A binder for this site on Pcc1, a transcription factor from Candidatus Bathyarchaeota, had to satisfy two kinds of surface at once: a strand offering backbone hydrogen bonds, and a neighbouring helix where hydrophobic side chains lay among polar and charged ones. The structures were modelled and the outcomes computed, with no experimental confirmation.

The target sequence was: MRKKFLVDAKVSMDIGSKIKAEKIVEALRLEAKSMSTLRFKVLLRRKGRKILIIFKSSDLSALRSSINSFCRWVNMLRNVLDTLG

The starting nanobody was: QVQLQESGGGSVQAGGSLKLSCAASGRTFSSYDIGWFRQAPGQDREFVATISGSGIEIYADSVKGRFTISRDNAKNTGYLQMNSLKPEDTAVYYCAATRRRYGIKAEEYDYWGQGTQVTVSS

Folding the sequences together gives this model.
């Protein structure tokens, strides 16, 4: 049934540290998997010191909500990791 | 108010590349999402890509992997790099701007350029 999504959204976030980026990707990997549905996929990758989040969606409301949620979660985790040093 | 002017259109053979520019006037460029739409003769205006002020990129499925949207807020300019062009990419390409977030529909965009023609021959 699911052959095509309407849009791809791409978020690139510079974490500034490969180690911190790895920790954030690992911390959110299961959340990304659990949010994926027939109409919505989230792919989460590290490239160097950056995190790349790709959203594939046929549901614009879910897309906007998910972009906002993931960006908030990445920023929260980055702040925690920066505080712990 | 923002005024938009596209440039960089032209003719190219299939498989070729073009880079479109969208020059904006106004000091609040970074607060706008910048979108690209296209319209072929006899067709409705079609969403191509949008980039938010913070750099979030959204692409129509038909252009993902071939087109790259970008912006330079210091130059008040948006860009659309179009690679691996196909004859079905032939259209007038419009740059558009909005303060709404993540718009993929033409009615979500408040300001429009005059368009630039892109022609891809086989």
């Amino acid at each position: 049934m699911r052959k095509k999504f309407l849009v791809d959204a791409k978020v690139s976030m510079d974490i500034g540290s490969k180690i911190k980026a790895e920790k954030i990707v690992e911390a959110l990997r299961l959340e990304a998997k659990s949010m994926s549905t027939l109409r919505f996929k989230v792919l989460l990758r590290r490239k160097g010191r950056k995190i790349l989040i790709i959203f594939k969606s046929s549901d614009l409301s879910a897309l906007r909500s998910s972009i906002n949620s993931f960006c908030r979660w990445v920023n929260m985790l980055r702040n925690v990791l920066d505080t712990l040093g | 108010q923002v005024q938009l002017q596209e440039s960089g259109g032209g003719s190219v053979q299939a498989g070729g590349s073009l880079k479109l520019s969208c020059a904006a006037s106004g000091r609040t460029f970074s607060s706008y999402d910048i979108g690209w739409f296209r319209q072929a003769p006899g067709q409705d205006r079609e969403f191509v890509a949008t980039i938010s002020g913070s750099g979030i990129e959204i692409y129509a499925d038909s252009v993902k992997g071939r087109f790259t949207i970008s912006r330079d807020n210091a130059k008040n300019t948006g860009y659309l790099q179009m690679n691996s062009l196909k004859p079905e990419d032939t259209a007038v390409y419009y740059c558009a701007a909005t303060r709404r977030r993540y718009g993929i529909k033409a009615e979500e965009y408040d300001y429009w350029g005059q368009g630039t023609q892109v022609t891809v021959s086989s």

Residues were numbered sequentially along each chain, without an antibody numbering scheme. The binder's CDR2 ran along the target strand, with E57 and Y59 pairing backbone to backbone with target K10 and D8, and framework D61 doing likewise with L6. In CDR3, Y102 lay against the target's helical R64 and I67 and hydrogen-bonded to N68, while E108 formed a salt bridge with R64. Each trial was compared with the parent sequence, the best design up to that point.

Per the model, S52T in CDR2 probably boosted affinity for the target. Neither serine nor threonine made a lasting contact, so any effect was presumably indirect. Binder Y102 gained packing against target N68, while binder I56 lost it against I67. S52T entered the parent sequence.

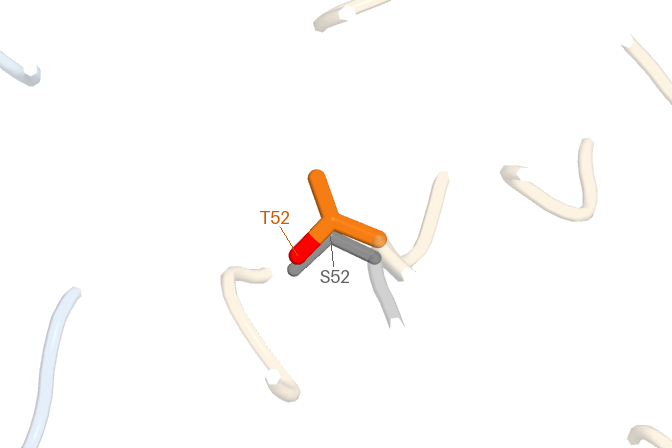
S52T is shown with no target residue near enough to draw; close-ups colour the old side chain gray, the new one orange and target residues blue. The close-ups each come from a single predicted structure, whose polar contacts are dashed; the text goes by what most predictions agree on, which may be fewer bonds.

In the next trial, G103Y in CDR3 sharply lowered predicted binding. The glycine had only grazed target R64, and the tyrosine packed against it, but binder E108 lost its salt bridge to that arginine and Y102 lost its packing on N68. In this sequence, the new contact apparently did not repay the disturbance.

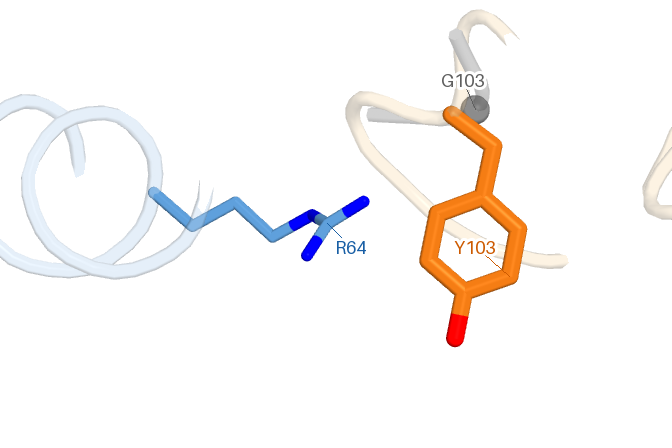
G103Y is shown with target R64.

Following E57W in CDR2, predicted binding was greatly reduced. The glutamate's backbone had paired with target K10, but the model could not place the tryptophan variant reliably, leaving no contacts to explain the loss.

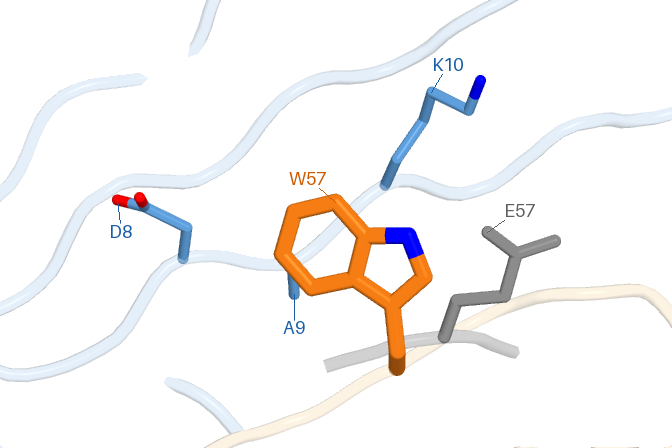
E57W is shown with target D8, A9 and K10.

According to the model, Y59A/E108Y probably lowered affinity a great deal. Alanine kept the backbone bond to target D8, which needs no particular side chain. Tyrosine at 108 gave up the salt bridge to target R64 without making another steady contact, and binder Y102 lost its backbone hydrogen bond to R64. The damage could not be assigned to either substitution alone.

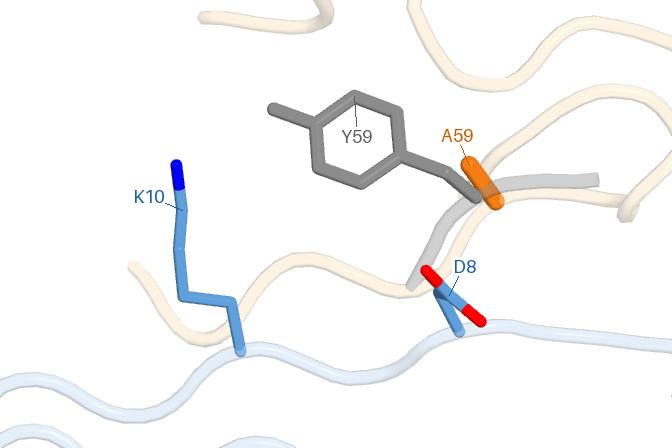
Y59A is shown with target D8 and K10.

Next, I58R/G103E/E108W cut predicted binding severely, and no dependable complex emerged. Binder I58 had rested on target V7 and A9, a nonpolar patch likely to be a poor home for arginine. However, the variant also added an acid near target R64 and removed the one that had bridged to it, so the cause remained open.

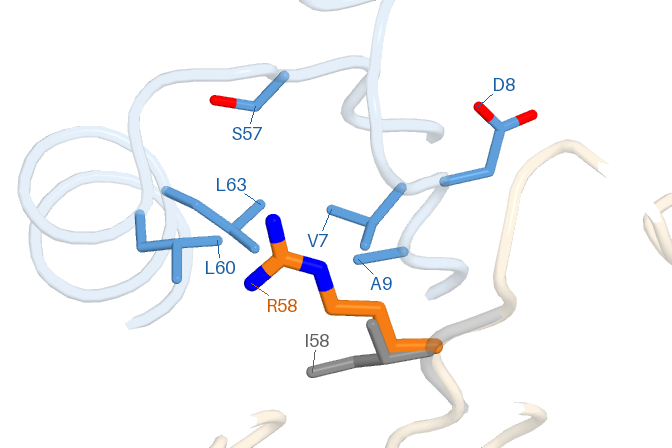
I58R, overlaid on the parent's pose, is shown with target V7, D8, A9, S57, L60 and L63.

After R100Q/Y102F/E107G in CDR3, predicted binding again fell steeply, and the pose became uncertain. Binder R100 and E107 had no stable target contacts, whereas Y102 had engaged R64, I67 and N68. Loss of its hydroxyl was a plausible cause, although the other substitutions might have altered the loop.

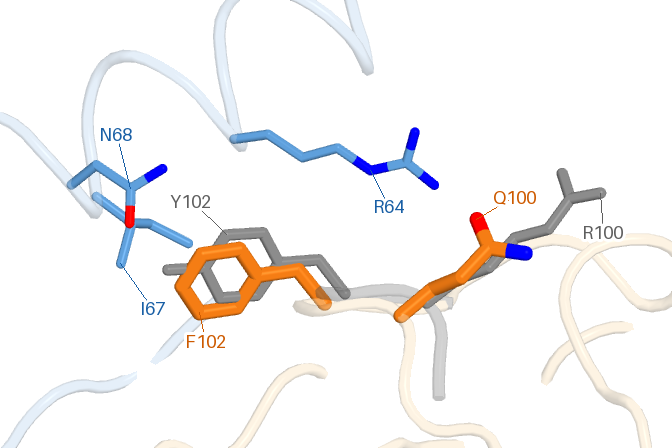
Y102F and R100Q are shown with target R64, I67 and N68.

The model indicated that R101N in CDR3 probably lowered affinity. The arginine had brushed target R64 and N68, and the shorter asparagine brushed only R64. So small a change in contacts did little to explain the decline.

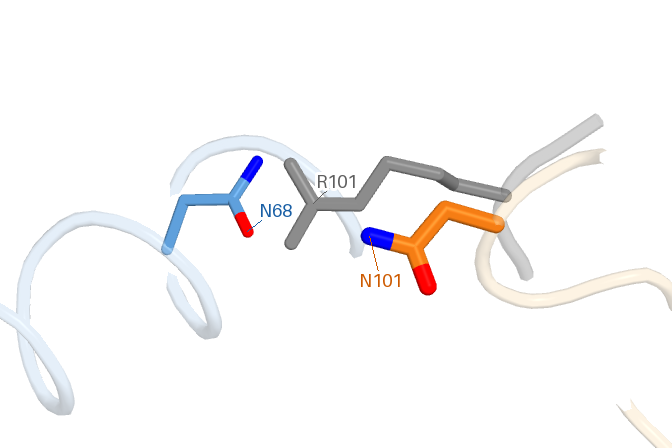
R101N is shown with target N68.

Here Y59N kept predicted binding about steady. Asparagine preserved the backbone bond to target D8, suggesting that the aromatic ring was dispensable at this strand position.

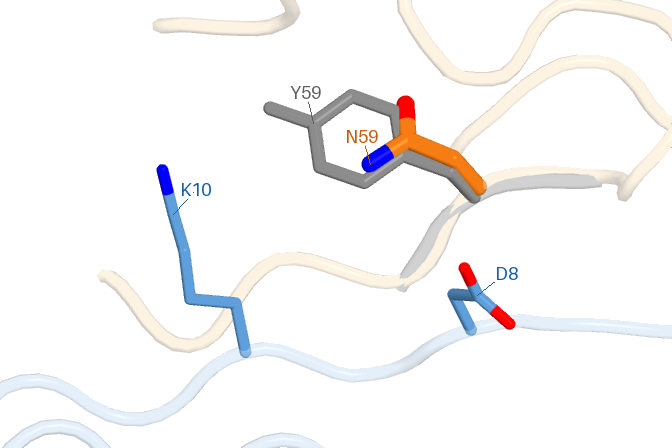
Y59N is shown with target D8 and K10.

Following R101Y/E108G, predicted binding was much reduced, with no trustworthy pose. The pair replaced an arginine at the fringe of the interface and removed the acid that had paired with target R64. Either could have unsettled CDR3.

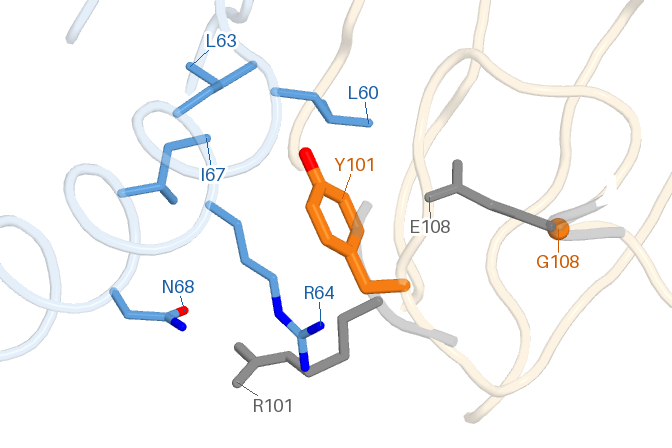
R101Y and E108G are shown with target L60, L63, R64, I67 and N68.

Per the model, Y102S probably weakened affinity greatly, and the binder could no longer be positioned with confidence. Serine retained a hydroxyl but lacked the ring that had covered target R64, I67 and N68. The site seemed to need tyrosine's bulk and reach.

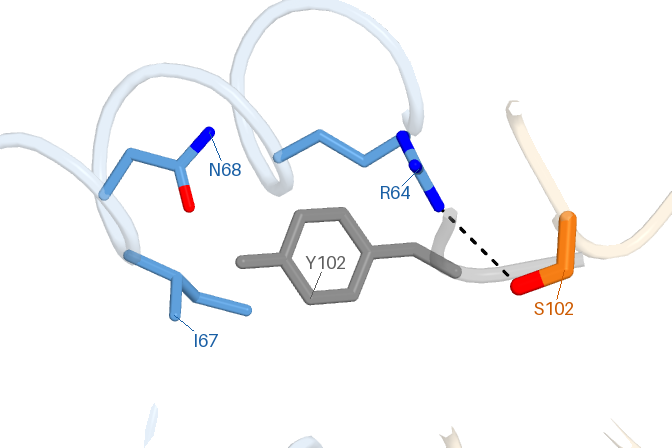
Y102S is shown with target R64, I67 and N68.

In the following trial, E57W/Y59R raised predicted binding. Tryptophan kept the backbone bond to target K10 and spread over D8, A9 and K10. Arginine kept the backbone bond to D8 and added a salt bridge to it, while binder K64 lost its own bridge to D8 and binder D61 no longer lay close to that like charge. Binder I56 and I58 gained packing on target I67 and L63, respectively, and framework F47 lost contact with V7.

Since E57W alone had fared badly, the tryptophan appeared to depend on R59, perhaps because the salt bridge steadied the strand pairing. Y59R was never tested alone. Both substitutions joined the parent sequence.

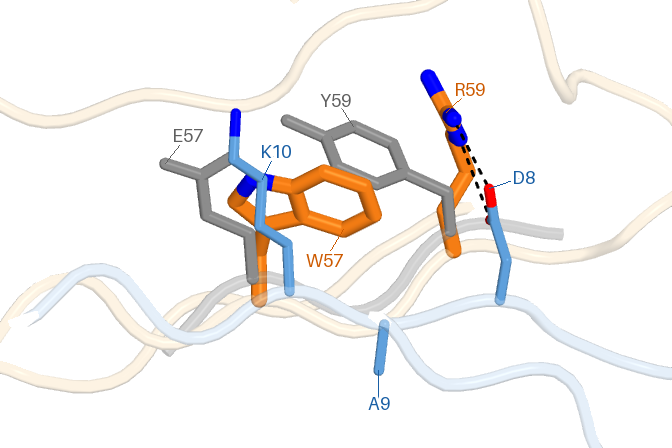
E57W and Y59R are shown with target D8, A9 and K10.

Following G103Y in this new parent, predicted binding was essentially unaltered. Tyrosine again packed on target R64 at the expense of the binder's E108 salt bridge, while binder R59 gained packing on D8. The remodelled CDR2 may have made a previously costly exchange tolerable. The parent sequence kept its glycine.

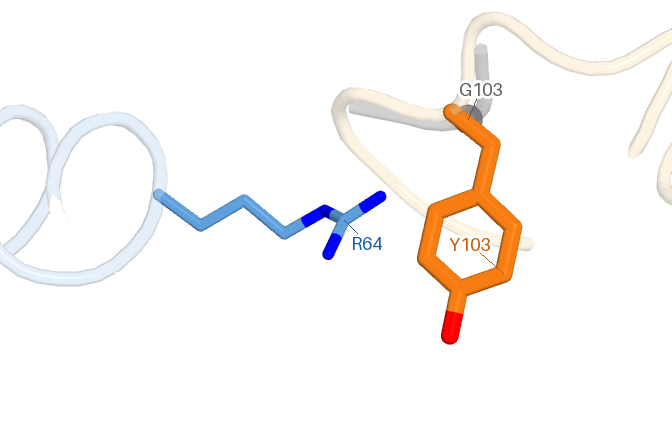
G103Y is shown with target R64.

By the model's estimate, Y102F probably lowered affinity sharply. Phenylalanine kept the packing on target R64 and I67 and the backbone bond to R64, but lost both the hydrogen bond and the packing with N68. Because only a hydroxyl had been removed, that group evidently mattered in this parent.

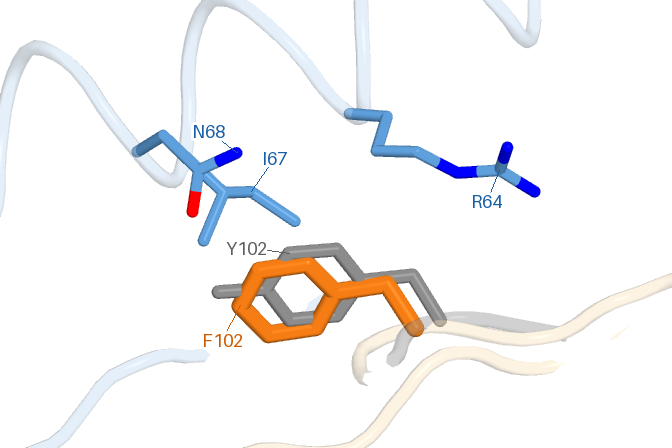
Y102F is shown with target R64, I67 and N68.

Here I56L/E108Q lowered predicted binding by a wide margin. Isoleucine had spanned target V11 and I67, joining strand to helix, whereas leucine reached only V11. Neutral glutamine could not form a salt bridge and scarcely met target R64. Either loss, or both, might have been responsible.

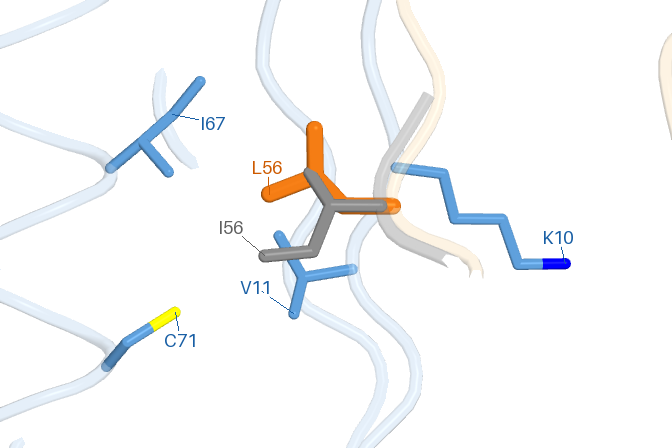
I56L is shown with target K10, V11, I67 and C71.

After G55L/I56V/R59S in CDR2, predicted binding was heavily reduced, and no reliable pose was found. The substitutions added bulk where glycine had skirted target K10, shortened the side chain on V11 and I67, and removed the charge paired with D8. W57 was also left without R59 again, though the individual effects could not be separated.

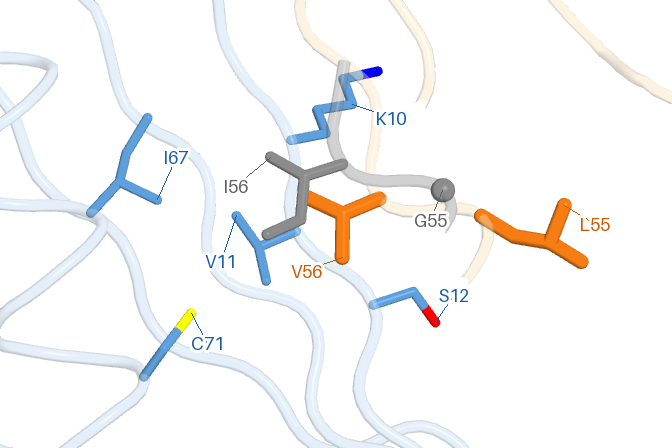
I56V and G55L are shown with target K10, V11, S12, I67 and C71.

Per the model, T52S/G103Y/K105T probably boosted affinity. Position 52 returned to serine, and neither it nor CDR3 position 105 held a steady contact before or after. Y103 packed on target R64, while binder E108 lost its salt bridge and Y102 lost its hydrogen bonds to R64 and N68. The contacts did not explain the gain. G103Y alone had been neutral in this parent, so the other substitutions presumably contributed indirectly. All three were kept.

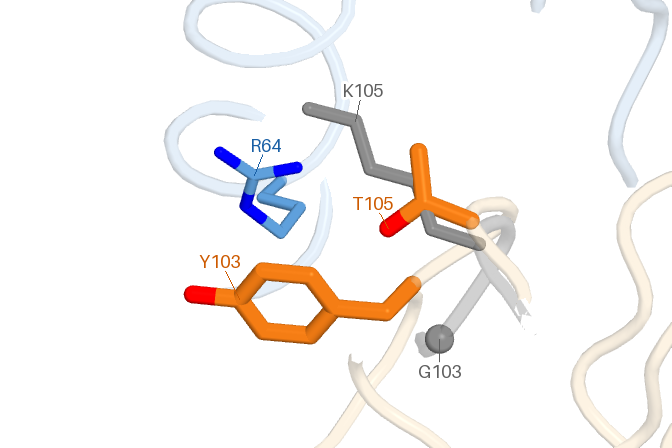
G103Y and K105T are shown with target R64.

This variant, E57W/Y59R/G103Y/K105T relative to the start, was the best overall. It had a confidently modelled interface and was predicted to bind far better than the starting nanobody.

Its sequence was: QVQLQESGGGSVQAGGSLKLSCAASGRTFSSYDIGWFRQAPGQDREFVATISGSGIWIRADSVKGRFTISRDNAKNTGYLQMNSLKPEDTAVYYCAATRRRYYITAEEYDYWGQGTQVTVSS

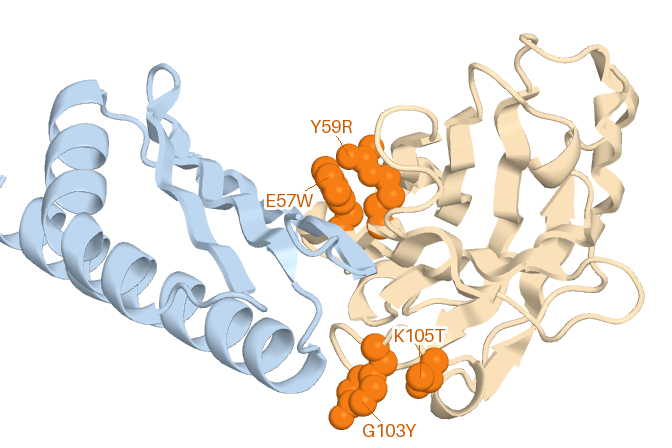
The final complex is shown with the target pale blue, the binder pale orange and side chains that differ from the start as orange spheres.

Along the strand, the predictions favored backbone pairing of binder positions 57, 59 and 61 with target K10, D8 and L6, with tryptophan at 57 accompanied by arginine at 59 opposite D8. The isoleucines at binder positions 56, 58 and 104 stayed throughout, finally covering target V11 and I67, then V7, A9 and L63, and L60, respectively. On the helix, the predictions favored tyrosine at binder 102 against target R64 and I67, while a second tyrosine at 103 suited R64 only in some backgrounds.

They disfavored W57 without R59, serine or phenylalanine at 102, and asparagine at 101. Every variant that replaced binder I56, I58 or E108 also fared poorly, although each carried other substitutions, and the final design kept E108 without its salt bridge.